The binder in this exercise covers a mostly helical surface of a WYL domain-containing protein. Helices near the start and middle of the target's chain offer a mix of charged and hydrophobic side chains, and a loop near its end borders them. The binder is a nanobody of 119 residues, numbered sequentially along the chain, not by an antibody scheme. All structures and binding outcomes here come from computer prediction, with nothing measured at the bench.

Target sequence: MADRKRNFALEQRLRFIDFLLDHYGRLNRGALVDYFGISVPQASIDIRTYQEHAGAEQMRYDLSERCYLAEKGFKRCWP

Starting binder: QVQLVESGGGLVQAGGTLKLSCAASGSIEDMFLVAWYRQAPGKQRELVASITSIGTTNYADSVKGRFTISKDNAENTLYLRMNSLKPEDTAVYYCKATELEGFKLDSYWGQGTQVTVSS

Here is the predicted structure of the unmutated complex.
Amino acid sequence: MADRKRNFALEQRLRFIDFLLDHYGRLNRGALVDYFGISVPQASIDIRTYQEHAGAEQMRYDLSERCYLAEKGFKRCWP
Amino acid sequence: QVQLVESGGGLVQAGGTLKLSCAASGSIEDMFLVAWYRQAPGKQRELVASITSIGTTNYADSVKGRFTISKDNAENTLYLRMNSLKPEDTAVYYCKATELEGFKLDSYWGQGTQVTVSS
Repeated sequence: MADRKRNFALEQRLRFIDFLLDHYGRLNRGALVDYFGISVPQASIDIRTYQEHAGAEQMRYDLSERCYLAEKGFKRCWP
Repeated sequence: QVQLVESGGGLVQAGGTLKLSCAASGSIEDMFLVAWYRQAPGKQRELVASITSIGTTNYADSVKGRFTISKDNAENTLYLRMNSLKPEDTAVYYCKATELEGFKLDSYWGQGTQVTVSS
């Protein structure tokens, strides 16, 4: 019961990650923390979960930019 | 702890069809994400297809249009229907289920089932 609401809420946050990568080509945890009011650990979980669904090749963490960058050929999981 | 057992692999000619099954010992309805991965000899394991708890699917480009992921929550079973098989689809196919528990991702893997596509 509670899992369904939590899973639905998580999927909505993943849709936002999908949008940010498509629209801006990048995201960081701060964007999720600020927009959703979630903790940094939850933002990390959301990003990892997005990568599991979208495929690891869709994005990478860039140490010099200190954010996640969409890879070439990025495609939306939620068109 | 959830146990996953794959079945349905085997030898098939190019152009053929197989349907893989992944039986879960627990409820897959509670999993956020269930997925199929594959690993060919000498290659890294790669995502083939995934499906979220509300039914949103994603496919690797190499299988899009040929493979279909689905699940049956009542039977606690994940499926992969593979059409138009090619020799490059030859791999061990693994089922994965991912559960969110607080700030923790719990993942469960099956033992794998071999798919071999002859040319």

In the starting model, the binder's first binding loop, CDR1, lies across both helical stretches. CDR2 reaches the target's N7, F8, E11, H53 and W78, while CDR3 runs beside the target's I45, R48 and E52. Each step makes a few swaps in the binder and is compared with the working design, the best one so far.

Should F32V, I54F and F103G make the binder worse than the starting design? No, it is predicted to bind far better. In CDR1, F32 lies against the target's N7, L10, E11, L14 and T49, whereas the smaller valine keeps only L10. In CDR2, F54 covers the target's F8 and E11 as isoleucine does, now with a ring that suits an aromatic neighbour. In CDR3, glycine gives up the packing on the target's Q42 and most of that on I45. Less bulk may let the loops settle, but no swap can take sole credit. This becomes the working design.

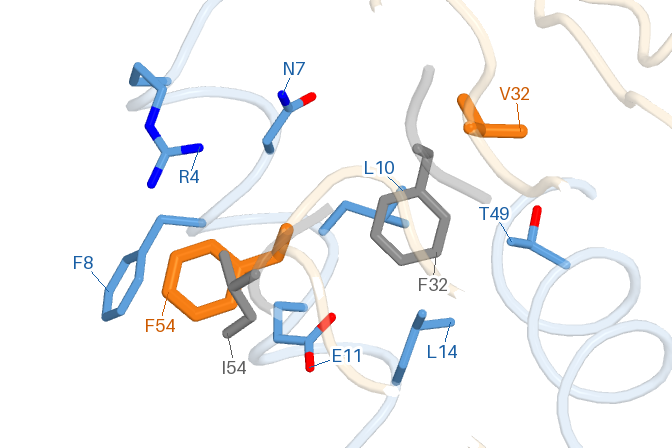
F32V and I54F near the target's F8, L10 and E11, with old side chains gray, new ones orange and target residues blue. Only one of the repeated predictions is pictured each time, with dashes for its possible hydrogen bonds; the discussion ignores those that don't recur across predictions.

Suppose E29S and N58K are introduced: what happens to binding? It is predicted to weaken greatly, and the swaps are dropped. In the working design, E29 of CDR1 rests on the target's A2, and N58 of CDR2 hydrogen bonds to the backbone of the target's H53. The variant cannot be placed reliably, so its contacts are unknown. A long, charged lysine may be a poor substitute for that short amide.

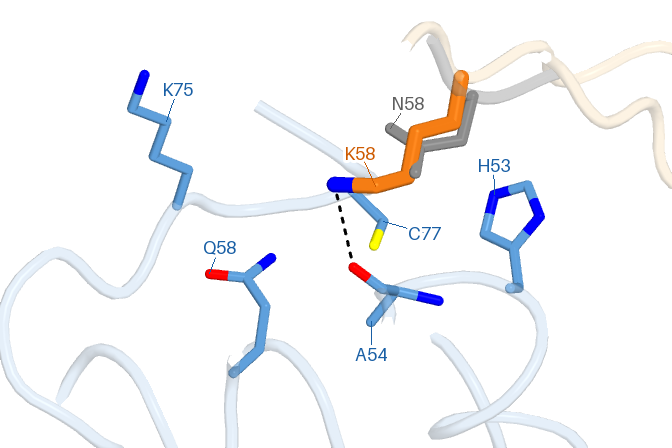
N58K beside the target's H53, A54 and K75.

Is the variant with S53N and N58L predicted to be the better binder? No, it comes out far worse, with no dependable model of the complex. The binder's S53, in CDR2, normally hydrogen bonds to the target's N7. Leucine at 58 is close to asparagine in size, but its side chain cannot make the backbone bond, which may contribute. The working design stands.

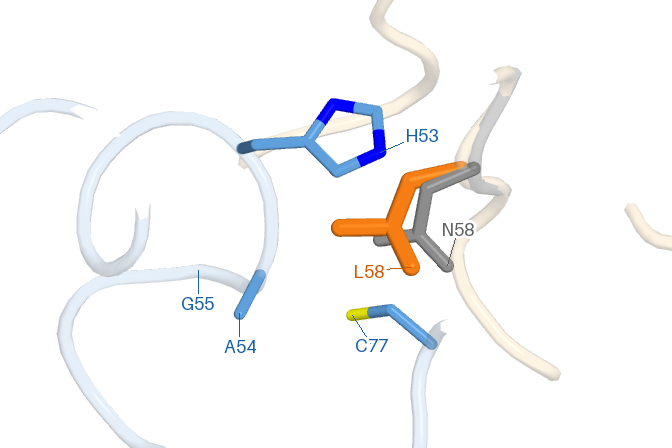
N58L laid onto the earlier design's pose, near the target's H53, A54 and C77.

How should N58S with S107T rank against the working design? Far below it in predicted binding, again without a trustworthy pose. S107 in CDR3 only grazes the target's E52, so suspicion falls on position 58, where serine is polar but shorter. Every replacement of N58 has come with a partner swap, so the case for asparagine is suggestive only.

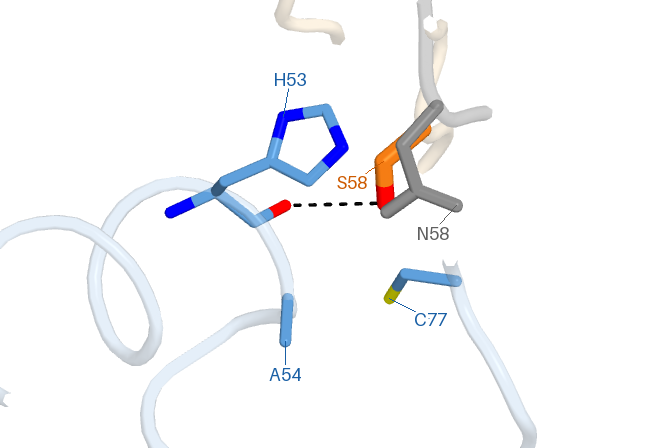
N58S near the target's H53, A54 and C77.

Is predicted binding worse or better with S50N and S53L? Much worse, and the binder's position becomes uncertain. S50 in CDR2 hydrogen bonds to both the side chain and backbone of the target's H53, a close fit that asparagine might crowd. Leucine at 53 also removes the hydroxyl that bonds to the target's N7. Neither swap is kept.

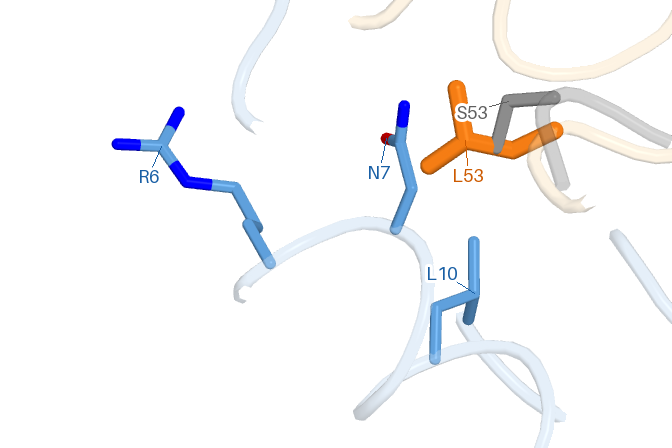
S53L laid onto the earlier design's pose, near the target's R6, N7 and L10.

What is the verdict on D30G with T52N? Strongly unfavourable, with far weaker predicted binding and no settled pose. D30 in CDR1 hardly reaches the target's M1 and A2, but T52 in CDR2 hydrogen bonds to the target's E11 and leans on its H53. Asparagine can donate a hydrogen bond too, though its different shape may misplace it. Both swaps are discarded.

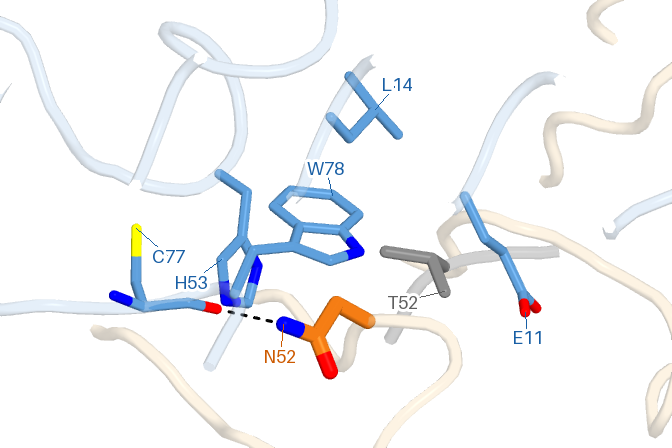
T52N among the target's E11, H53 and W78.

Should L33N, S50G and T56F leave the binder worse than the working design? Yes, far worse by prediction, so they are set aside. In CDR1, N33 trades leucine's packing on the target's E52 for a bond to its backbone, and also bonds to the target's H53. G50, however, loses serine's bonds to that histidine. In CDR2, F56 touches the target's R15 and W78 but lacks threonine's bond to E11. The new contacts apparently do not repay the lost ones.

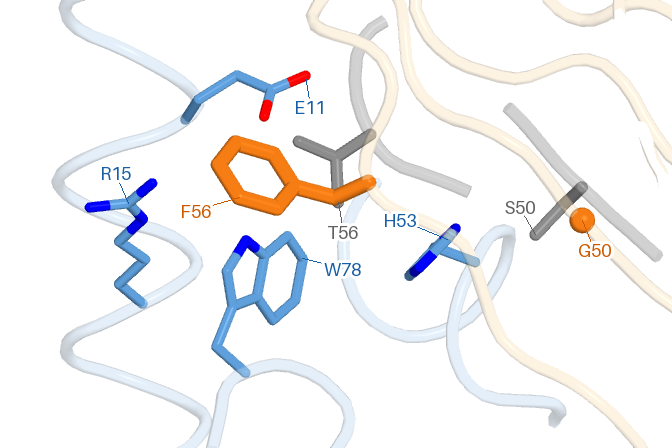
T56F and S50G with the target's E11, R15, H53 and W78.

Suppose T57A and G103M go in: how does binding respond? It is predicted to improve. Position 57 in CDR2 only brushes the target's H53 with either residue. Methionine, flexible and hydrophobic, extends from CDR3 onto the target's P41, Q42 and I45, where glycine offers almost nothing. The binder's L33 also reaches the target's T49, while S50 loses its backbone bond. The added packing may help, though it is not tested alone. This is the new working design.

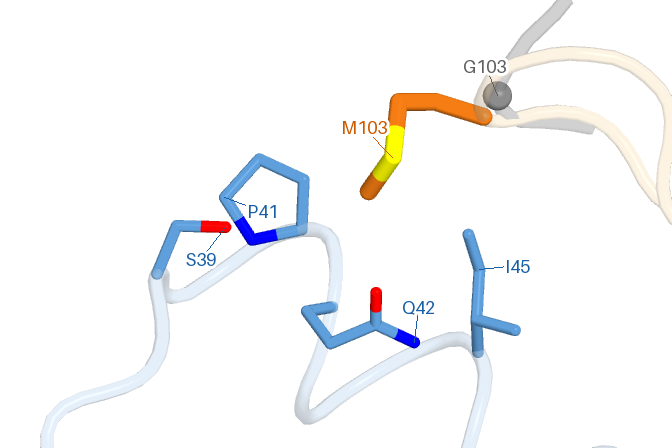
G103M beside the target's P41, Q42 and I45.

Is the variant with S50D and L105Y predicted to bind better? No, far worse, and no reliable complex emerges. Aspartate puts a charge where the binder's small S50 meets the target's H53. Tyrosine adds a large ring where L105 of CDR3 fits against the target's I45 and R48. Either could disturb the fit, and neither is retained.

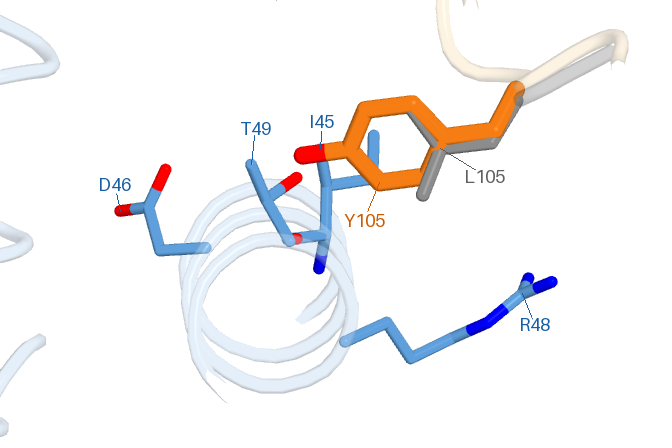
L105Y laid onto the earlier design's pose, near the target's I45, R48 and T49.

Where should F54A, T56P and L105V rank against the working design? Well below it, with far weaker predicted binding. Alanine at 54 no longer reaches the target's F8. Proline at 56 still touches the target's W78 but cannot hydrogen bond to E11, and valine at 105 keeps the target's I45 while falling short of R48. The binder's Y37 replaces T98 in bonding to the target's E52. The losses probably add up, and the working design stays.

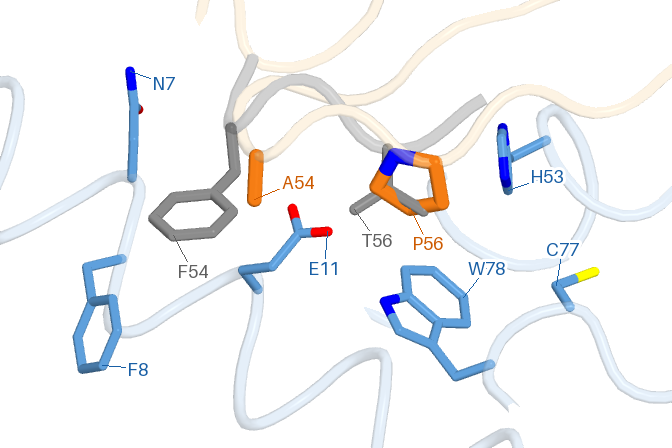
T56P and F54A with the target's F8, E11 and W78.

Do L33Y and T56W make predicted binding worse or better? Far worse, leaving the pose unresolved. The binder's L33 nestles against the target's T49, E52 and H53, where tyrosine may be too large. Tryptophan, like phenylalanine and proline before it, removes the hydroxyl that links position 56 to the target's E11. That shared loss is a plausible cause, and the swaps go no further.

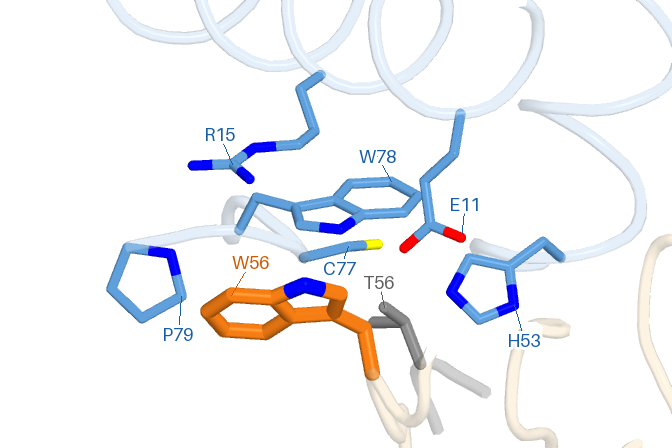
T56W near the target's E11, R15 and W78.

What is the verdict on D30T with S53H? Neutral, with predicted binding about the same. Unlike the loosely engaged aspartate, T30 rests on the target's D3 and makes a backbone hydrogen bond to its N7. Histidine at binder position 53 preserves serine's bond to N7, so this site can accept a larger residue. The extra contacts bring no clear gain, and the working design is unchanged.

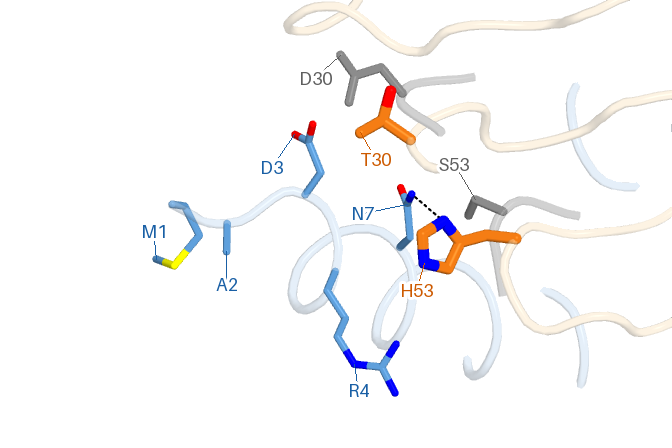
D30T and S53H beside the target's D3, R4 and N7.

Should D30R and S53G weaken binding relative to the working design? No, they are predicted to strengthen it. R30 lies against the target's D3 and makes a backbone hydrogen bond to its R6, replacing a negative charge near an acidic residue. G53 gives up serine's bond to the target's N7, but the binder's E29 now bonds to N7 through backbone, and V32 reaches R6. CDR1 seems to sit more snugly, though either swap could be responsible. Both join the working design.

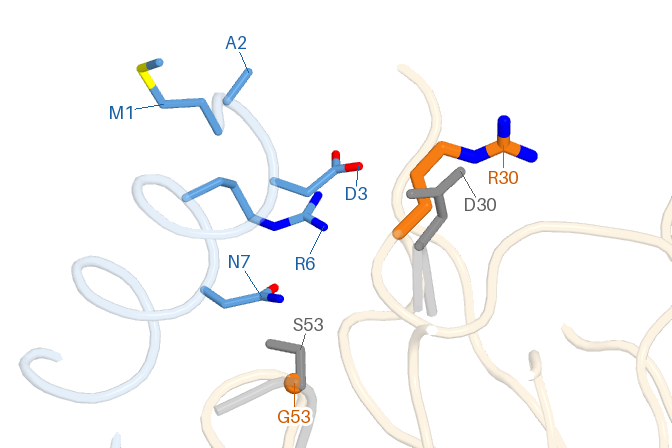
D30R and S53G with the target's D3, R6 and N7.

Suppose S50D is paired with A57S: what becomes of binding? It is expected to fall sharply, and the model finds no convincing placement. A57 makes only glancing contact with the target's H53, whereas S50 hydrogen bonds to it. Variants with asparagine, glycine or aspartate at 50 have all fared badly, suggesting that both serine's size and its hydroxyl matter. The pair is dropped.

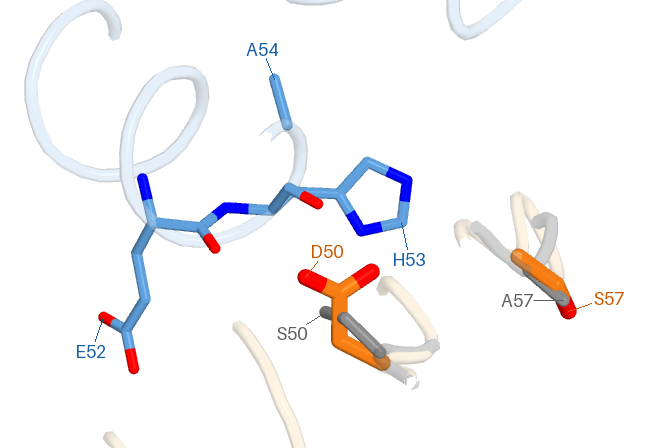
S50D and A57S laid onto the earlier design's pose, near the target's E52, H53 and A54.

Is the variant with G53D and F54P the better binder by prediction? No, it is far worse and is not kept. D53 presses on the target's N7 more than glycine does, and P54 still touches the target's F8 and E11. Meanwhile, the binder's R30 and V32 lose their hold on the target's R6. These changes hardly explain so large a drop, though proline may strain CDR2 and aspartate adds charge near E11.

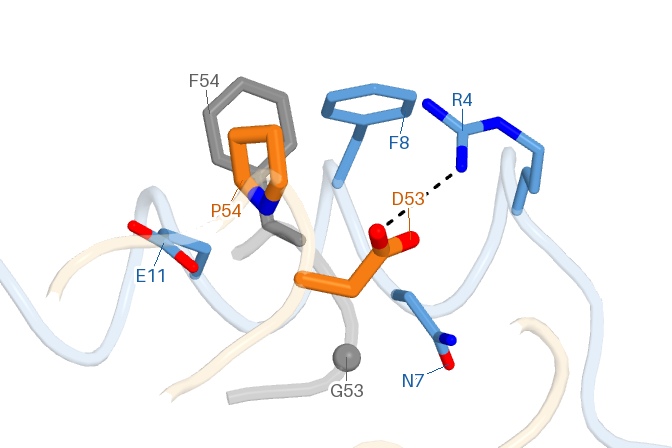
F54P and G53D near the target's N7, F8 and E11.

How should V32Q, A57N and L105E rank against the working design? Below it, with weaker predicted binding. Q32 keeps the target's L10 and bonds to T49 but leaves R6, while N57 remains peripheral. E105 forms a salt bridge with the target's R48 at the cost of leucine's packing, and the binder's M103 also slips off the target's I45. An exposed salt bridge may not make up for uncovering that hydrophobic side chain. The working design holds.

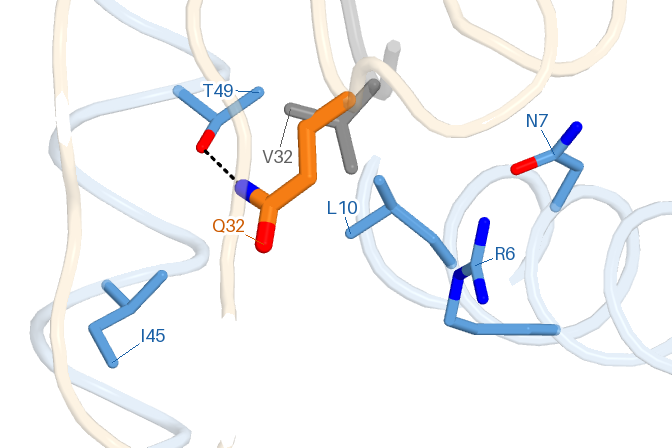
V32Q among the target's R6, L10 and T49.

Is binding predicted to be worse or better with R30G and M103G? Neither, it stays about level. G30 loses the contact with the target's D3 but keeps the backbone bond to R6, which needs no side chain. G103 surrenders nearly all of methionine's packing on the target's P41, Q42 and I45. Neither long side chain appears essential, which cautions against crediting them for the earlier gains. The working design keeps both.

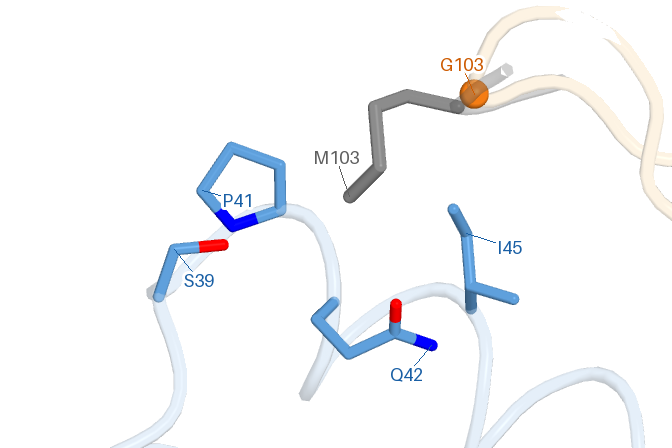
M103G beside the target's P41, Q42 and I45.

What is the verdict on R30N, L100V and M103H? Neutral, with little change in predicted binding. N30 also retains the backbone bond to the target's R6. In CDR3, V100 touches the target's I45 just as leucine does, while H103 keeps only P41. The binder's V32 and L33 both pick up the target's T49. These positions seem forgiving, and the working design remains.

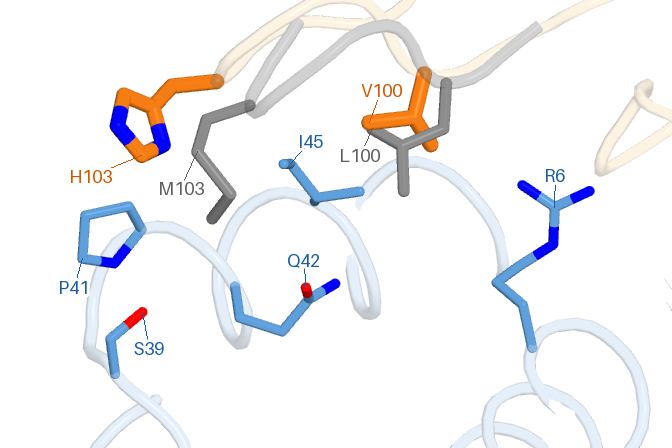
M103H and L100V near the target's P41, Q42 and I45.

The best design overall is the one reached with D30R and S53G. Relative to the start, it carries D30R, F32V, S53G, I54F, T57A and F103M. It is predicted to bind far better, with a confidently modelled interface.

Final binder: QVQLVESGGGLVQAGGTLKLSCAASGSIERMVLVAWYRQAPGKQRELVASITGFGTANYADSVKGRFTISKDNAENTLYLRMNSLKPEDTAVYYCKATELEGMKLDSYWGQGTQVTVSS

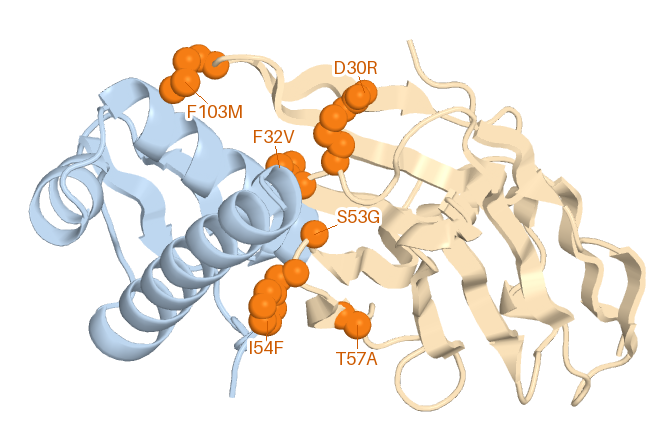
The final complex, with the target pale blue, the binder pale orange and the changed side chains as orange spheres.

For this target, the predictions favour a core of small polar side chains in CDR2. Keep the binder's S50 and N58 bonded to the target's H53, and T52 and T56 bonded to its E11. Around them, the models favour hydrophobic residues of suitable size: binder V32 on target L10, L33 on E52 and H53, F54 on F8, and L105 on I45 and R48. The final model also has salt bridges from binder E29, D61 and K96 to target R4, K75 and E52 respectively, though their worth is not isolated.

Binder positions 30 and 103 accept varied side chains, 100 accepts valine, and 53 accommodates glycine, serine or histidine. Avoid bulk or charge in the polar core, proline at 54 or 56, and trading the packing at 105 for a salt bridge. Because the swaps always come in groups, each of these preferences is an inference from the predictions.